The binder covers a patch of a Paenibacillus YugN family protein made of a short strand, parts of two helices, and a neighbouring stretch of strands and loops. The surface mixes charged side chains with hydrophobic ones. The binder is a 120-residue nanobody, numbered sequentially along its chain rather than by an antibody scheme.

Target sequence: MIIENSGLNGLKSELGYLDEAAEKAGFFRGQWEYTRATYDLKIEDSQSEDVYYLRVNTRAIEGKLENPHAVLIIEDVYIGLSTFPHGLDYETPIPKHVMDVANKGIQALYSALS

Starting binder: QVQLQESGGGLVQPGGSLRLSCAASGSVSNINSMGWYRQTPGNQRELVATIFYDGYKDYADSLKGRFTISRENAENTVYLQMNSLKPEDTAIYYCKYILFVTRALLEDYWGQGTQVTVSS

All structures here are predicted, and every binding outcome is computed from them rather than measured.

In the starting model, binder CDR3 runs along the target's L11–S13 strand and reaches Y17 and L113. CDR2 gathers around target H69, and CDR1 touches target E14. Binder Y37 and K96 hold target E62, while binder D108 pairs with target K12. This design is the first running best.

## Mutant 1: position 105

The mutation is L to M at position 105, in CDR3, where leucine rests against target L11 and L113. With methionine introduced, predicted affinity holds steady, and the running best is unchanged. M105 keeps both partners and also reaches target Y110. A flexible hydrophobic chain seems an adequate substitute on this greasy patch.

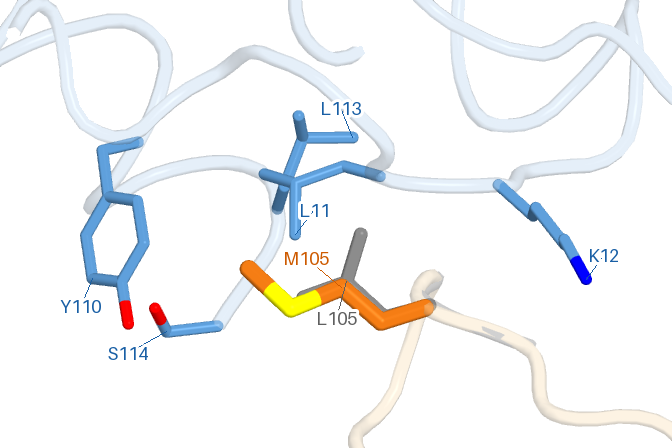
L to M at position 105 near target L11, Y110 and L113, with the old side chain gray, the new one orange and target residues blue. The close-ups each come from a single predicted structure, whose polar contacts are dashed; the description keeps to bonds found in a majority of the models.

## Mutant 2: position 105

Next is L to Y at position 105, again replacing the leucine between target L11 and L113. Computed against the running best, the outcome is negative for binding, and leucine stays. Y105 still touches both leucines, but binder F100 loses target Y17 and binder T102 loses L113 and S114. Despite added contacts around target I61 and E62, the rigid ring probably unsettles the neighbouring part of CDR3.

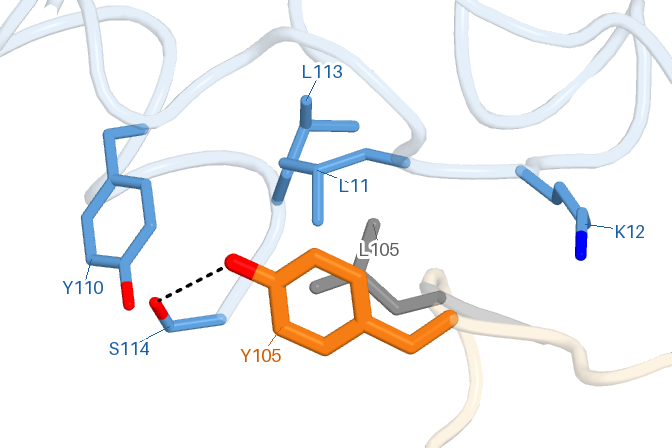
L to Y at position 105, beside target L11, Y110 and L113.

## Mutant 3: position 52

This mutant has F to S at position 52, a CDR2 residue lying against target H69. The target is predicted to find it an unchanged partner, and it is not kept. S52 still touches H69, which suggests that the aromatic ring adds little here.

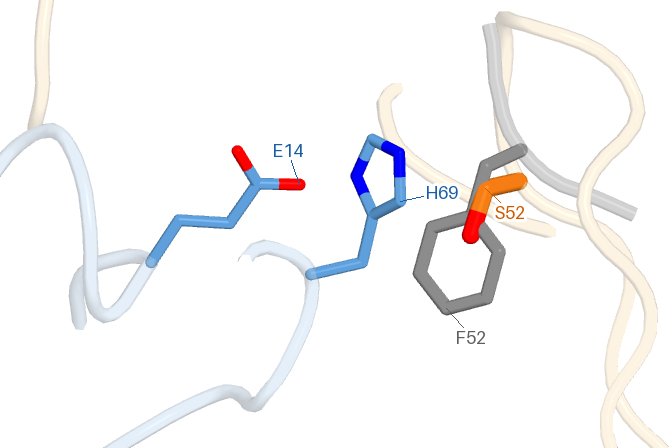
F to S at position 52, with target E14 and H69.

## Mutant 4: positions 52, 53 and 100

The mutations are F to S at position 52, Y to S at position 53 and F to G at position 100. The first two rings touch target H69, and the third touches target Y17. With all three removed, modelled affinity stays level, and the running best stands.

S52 remains against H69, while S53 and G100 have no lasting contact. Elsewhere, binder S33 and T50 engage target E62, and binder E107 forms a salt bridge with target K12. Either the rings contribute little or these gains offset their loss.

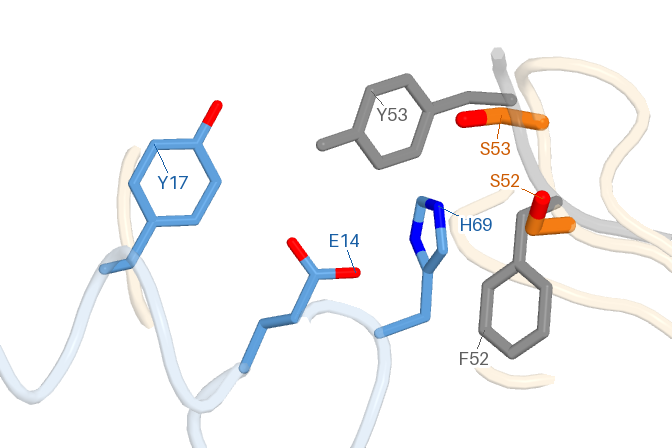
F to S at position 52 and Y to S at position 53, with target E14, Y17 and H69.

## Mutant 5: position 53

Here Y to N at position 53 replaces just one of the rings against target H69. The computed outcome is flat for binding, so tyrosine remains. N53 makes no persistent contact with the target, a further sign that the tyrosine's contact is dispensable.

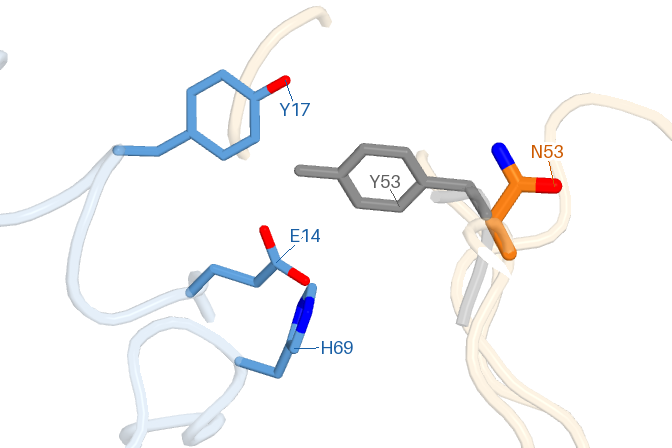
Y to N at position 53, near target E14, Y17 and H69.

## Mutant 6: position 106

The mutation is L to D at position 106. This CDR3 leucine forms a backbone-to-backbone hydrogen bond with target K12 and nestles against K12, S13 and V71. The target is predicted to find the mutant a far looser partner, and it is dropped. The model cannot place the binder reliably, so there are no new contacts to read. Aspartate likely removes hydrophobic cover from V71 and puts a negative charge close to target E14.

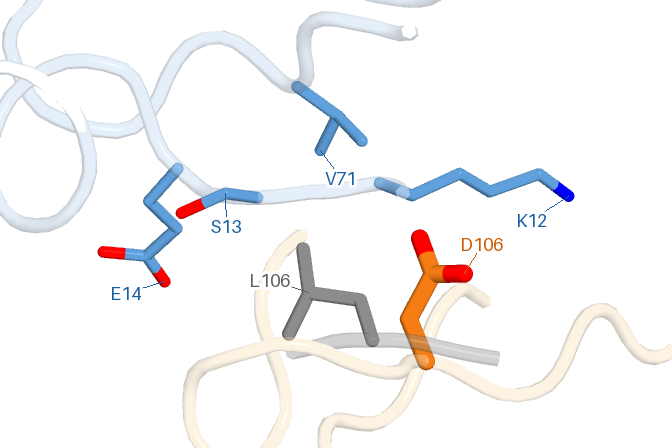
L to D at position 106, among target K12, S13, E14 and V71.

## Mutant 7: positions 53, 58 and 106

This mutant combines Y to V at position 53, D to K at position 58 and L to R at position 106. Y53 touches target H69, D58 in CDR2 has no regular partner, and L106 sits against target K12, S13 and V71. With these introduced, predicted affinity falls steeply, and none is kept. No dependable binding arrangement emerges. A charge at 106 is a plausible cause, given the aspartate result, but the three effects cannot be separated.

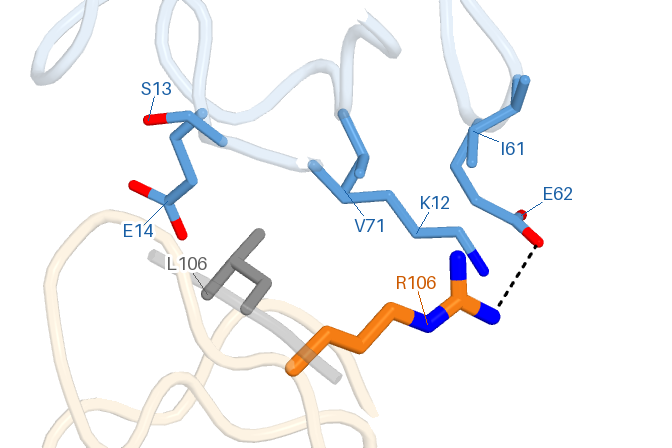
L to R at position 106, with target K12, S13, E14, I61, E62 and V71.

## Mutant 8: position 106

Next, L to F at position 106 puts an aromatic ring where leucine meets target K12, S13 and V71. The computed outcome is strongly negative for binding, and leucine stays. The binder's placement is again uncertain. Hydrophobicity alone seems insufficient, perhaps because a broad ring cannot fit while the backbone pairs with K12.

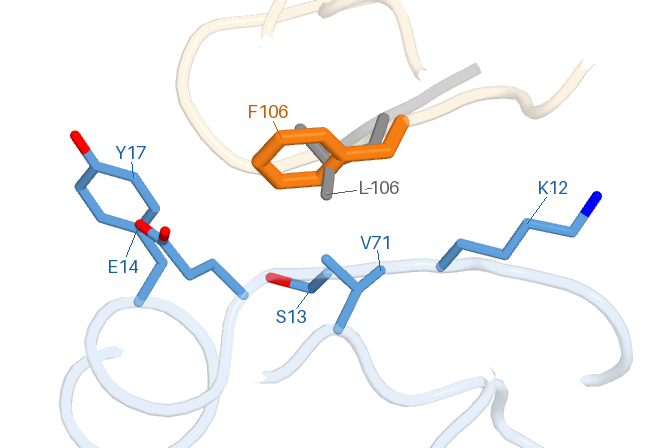
L to F at position 106, among target K12, S13, E14, Y17 and V71.

## Mutant 9: position 32

The mutation is N to Y at position 32, in CDR1, where asparagine hydrogen-bonds to target E14. The target is expected to find this an equivalent partner, so the running best holds. Y32 keeps that bond, lies against E14 and V71, and bonds to the backbone of H69. Binder Y53 and D54 lose close packing with H69, and binder F100 leaves Y17, so gains and losses may cancel.

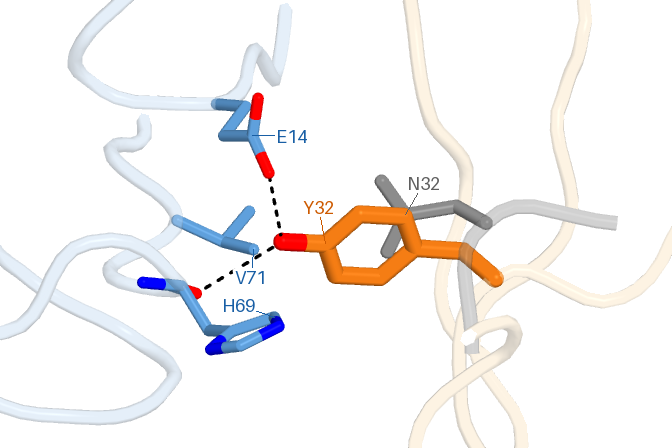
N to Y at position 32, with target E14, H69 and V71.

## Mutant 10: positions 52, 104 and 105

The mutations are F to S at position 52, A to N at position 104 and L to E at position 105. F52 touches target H69. A104 bonds through its backbone to target S13 and touches Y17 and L113, while L105 contacts target L11 and L113.

With these introduced, predicted affinity drops sharply, and the mutant is discarded. The model yields no trustworthy complex. Since S52 alone is neutral, suspicion falls on the CDR3 pair. Glutamate between two leucines is chemically unfavourable, although N104 may also contribute.

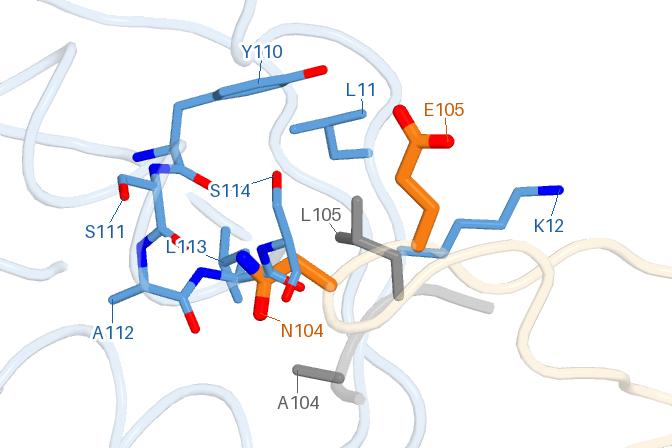
A to N at position 104 and L to E at position 105, laid onto the earlier design's pose near target L11, Y110 and L113.

## Mutant 11: position 106

This mutant has L to M at position 106, the residue set against target K12, S13 and V71. Computed against the running best, the outcome is flat for binding, and leucine is retained. M106 preserves the backbone bond and side-chain contacts, and extends to target E14 and Y17. Being uncharged and flexible, it can probably adapt to a space that phenylalanine fits poorly.

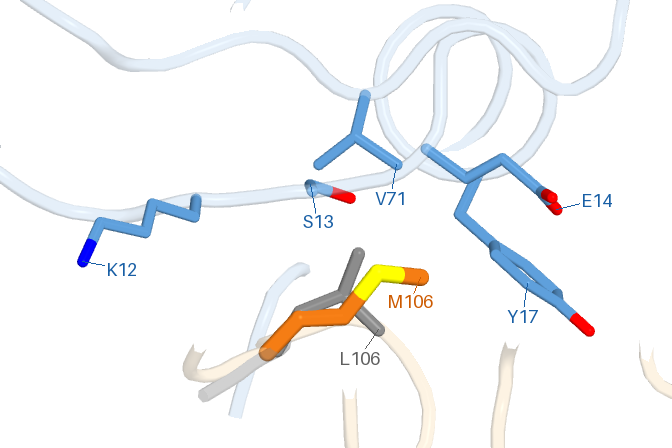
L to M at position 106, among target K12, S13, E14, Y17 and V71.

## Mutant 12: position 32

Here N to H at position 32 replaces the asparagine bonded to target E14. The target is predicted to find this a tighter partner, and it becomes the running best.

H32 bonds to both E14 and the backbone of H69. Binder T50 and F52 now touch target E62, and binder K96 bonds to the I61 backbone, although some contacts with H69, A112 and S114 disappear. Tyrosine makes the same bridge without benefit, so histidine may help by making it with less bulk.

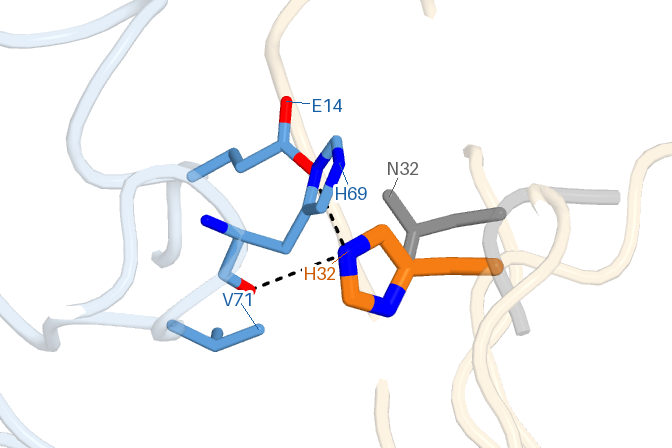
N to H at position 32, with target E14, H69 and V71.

## Mutant 13: position 96

On the H32 background comes K to F at position 96. This lysine at the base of CDR3 forms a salt bridge with target E62 and a hydrogen bond to the I61 backbone. With phenylalanine introduced, modelled affinity falls a long way, so lysine stays.

F96 only grazes E62. Binder Y37 and T50 also lose E62, and binder H32 loses the H69 backbone. The lysine appears to anchor a polar network that a nonpolar ring cannot support.

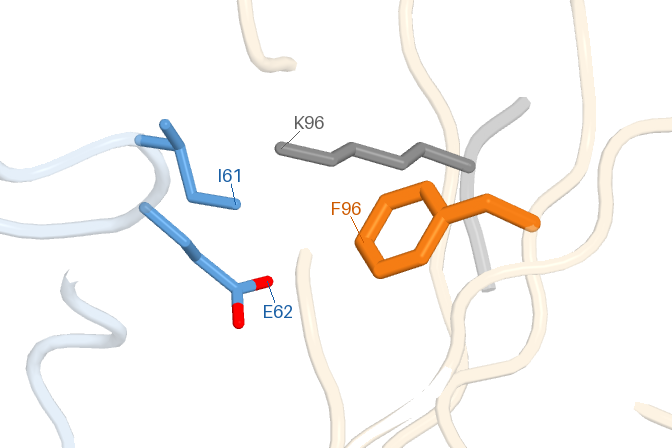
K to F at position 96, beside target I61 and E62.

## Mutant 14: position 54

The mutation is D to N at position 54, where the CDR2 aspartate touches and hydrogen-bonds to target H69. The computed outcome is positive for binding, and the running best now carries H32 and N54.

N54 keeps the hydrogen bond. Binder H32 settles against target E14, and binder F100 shifts from Y17 to E14. Removing a negative charge may ease the approach to a surface bearing E14 and E62.

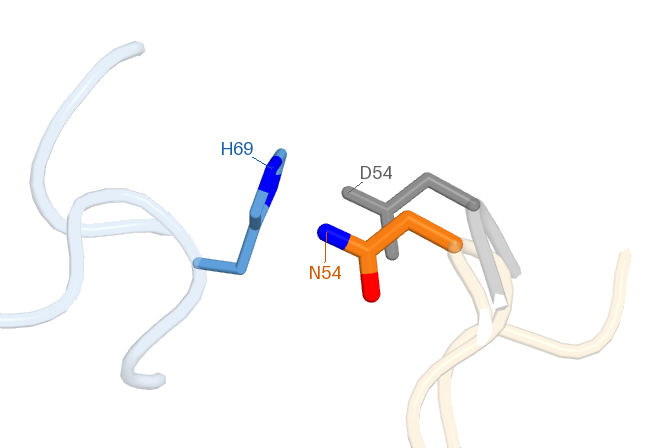
D to N at position 54, beside target H69.

## Mutant 15: position 106

Next is L to Y at position 106, where leucine still contacts target K12, S13 and V71. The target is predicted to find this a much looser partner, and it is set aside. Y106 keeps the backbone bond and those contacts and adds E14, while binder F100 loses E14. The contacts do not explain so large a drop, though it agrees with phenylalanine in suggesting that rings fit badly.

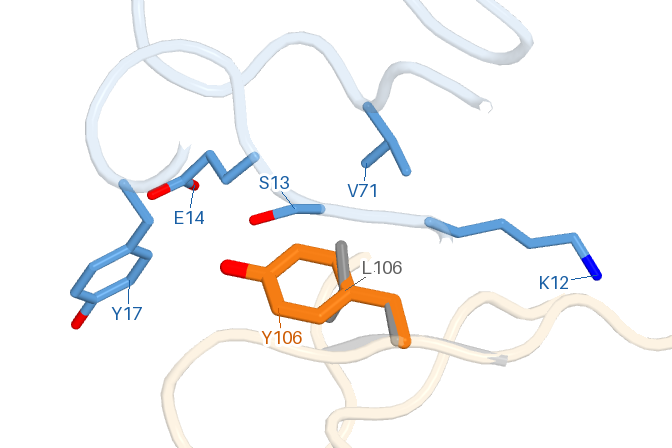
L to Y at position 106, among target K12, S13, E14, Y17 and V71.

## Mutant 16: position 104

This mutant has A to W at position 104. In the running best, alanine bonds through its backbone to target S13 and touches L113. With tryptophan introduced, predicted affinity holds steady, and alanine remains. W104 keeps both interactions and reaches target Y17 and E20. There seems to be room for bulk here, but no reward for it.

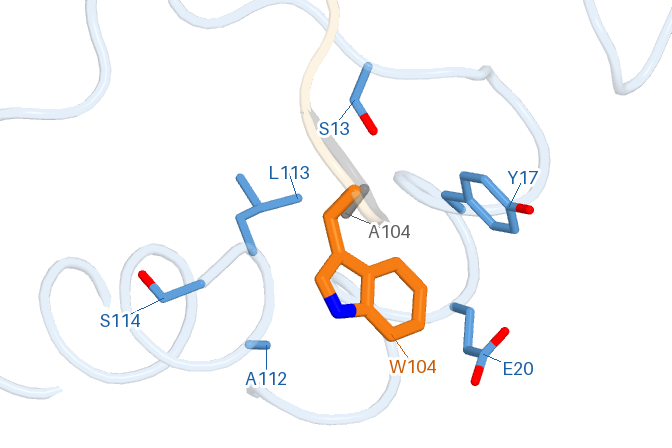
A to W at position 104, with target S13, Y17, E20 and L113.

## Mutant 17: positions 32, 53 and 54

The mutations are H to N at position 32, Y to R at position 53 and N to K at position 54. H32 links target E14 to the H69 backbone, Y53 touches and hydrogen-bonds to H69, and N54 also bonds to H69. The computed outcome is positive for binding, and all three are carried forward.

N32 keeps the link, so it does not require histidine. R53 forms a salt bridge with E14, and both R53 and K54 lie against H69. Binder D58 gains a salt bridge with target K64, while binder E107 loses one with K12 and binder K96 lets go of I61. Added positive charge plausibly suits this acidic region, but no single mutation can take the credit.

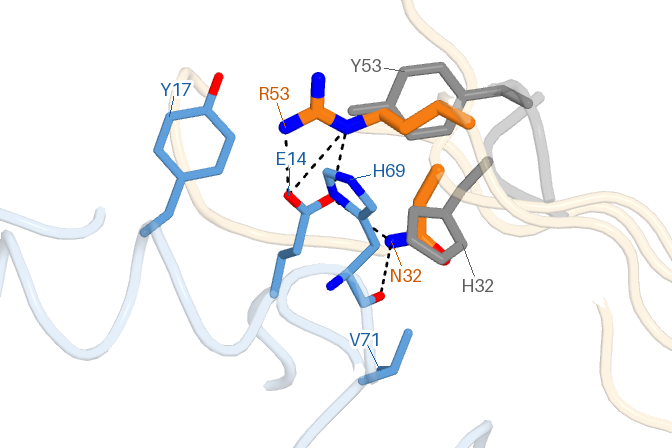
H to N at position 32 and Y to R at position 53, with target E14, Y17, H69 and V71.

## What the target wants

Mutant 17 is the best design overall, with a confidently modelled interface and predicted binding far better than the start. Since position 32 returns to asparagine, it differs from the start only by R53 and K54.

Final binder: QVQLQESGGGLVQPGGSLRLSCAASGSVSNINSMGWYRQTPGNQRELVATIFRKGYKDYADSLKGRFTISRENAENTVYLQMNSLKPEDTAIYYCKYILFVTRALLEDYWGQGTQVTVSS

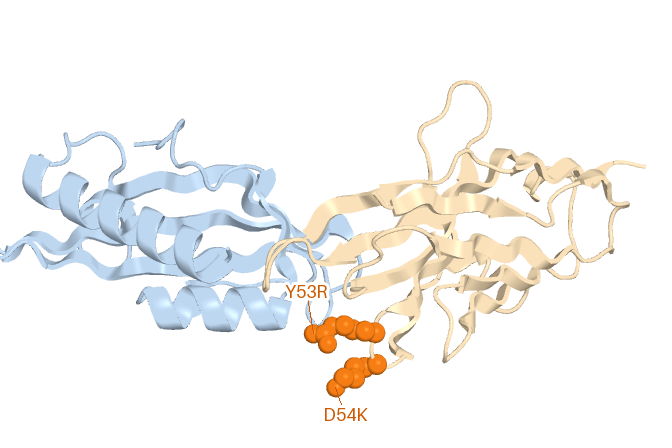
The final complex, with the target pale blue, the binder pale orange and side chains that differ from the start as orange spheres.

The predictions favor a CDR3 whose backbone pairs with target K12 and S13, with leucine or methionine at binder positions 105 and 106. Position 106 is especially demanding, as aspartate and aromatic rings fare very badly, and so does the combination containing arginine. At 105, tyrosine is disfavored and glutamate is suspect. Position 104 accepts either alanine or tryptophan.

Around this hydrophobic core, the predictions favor keeping binder K96 on target E62, supported by Y37 and T50, and a compact hydrogen-bonding residue at 32 between target E14 and the H69 backbone. The rings at binder positions 52, 53 and 100 appear replaceable. In CDR2, the models prefer removing the negative charge at 54, and the best predicted binding comes with positive side chains at both 53 and 54, facing target E14 and H69.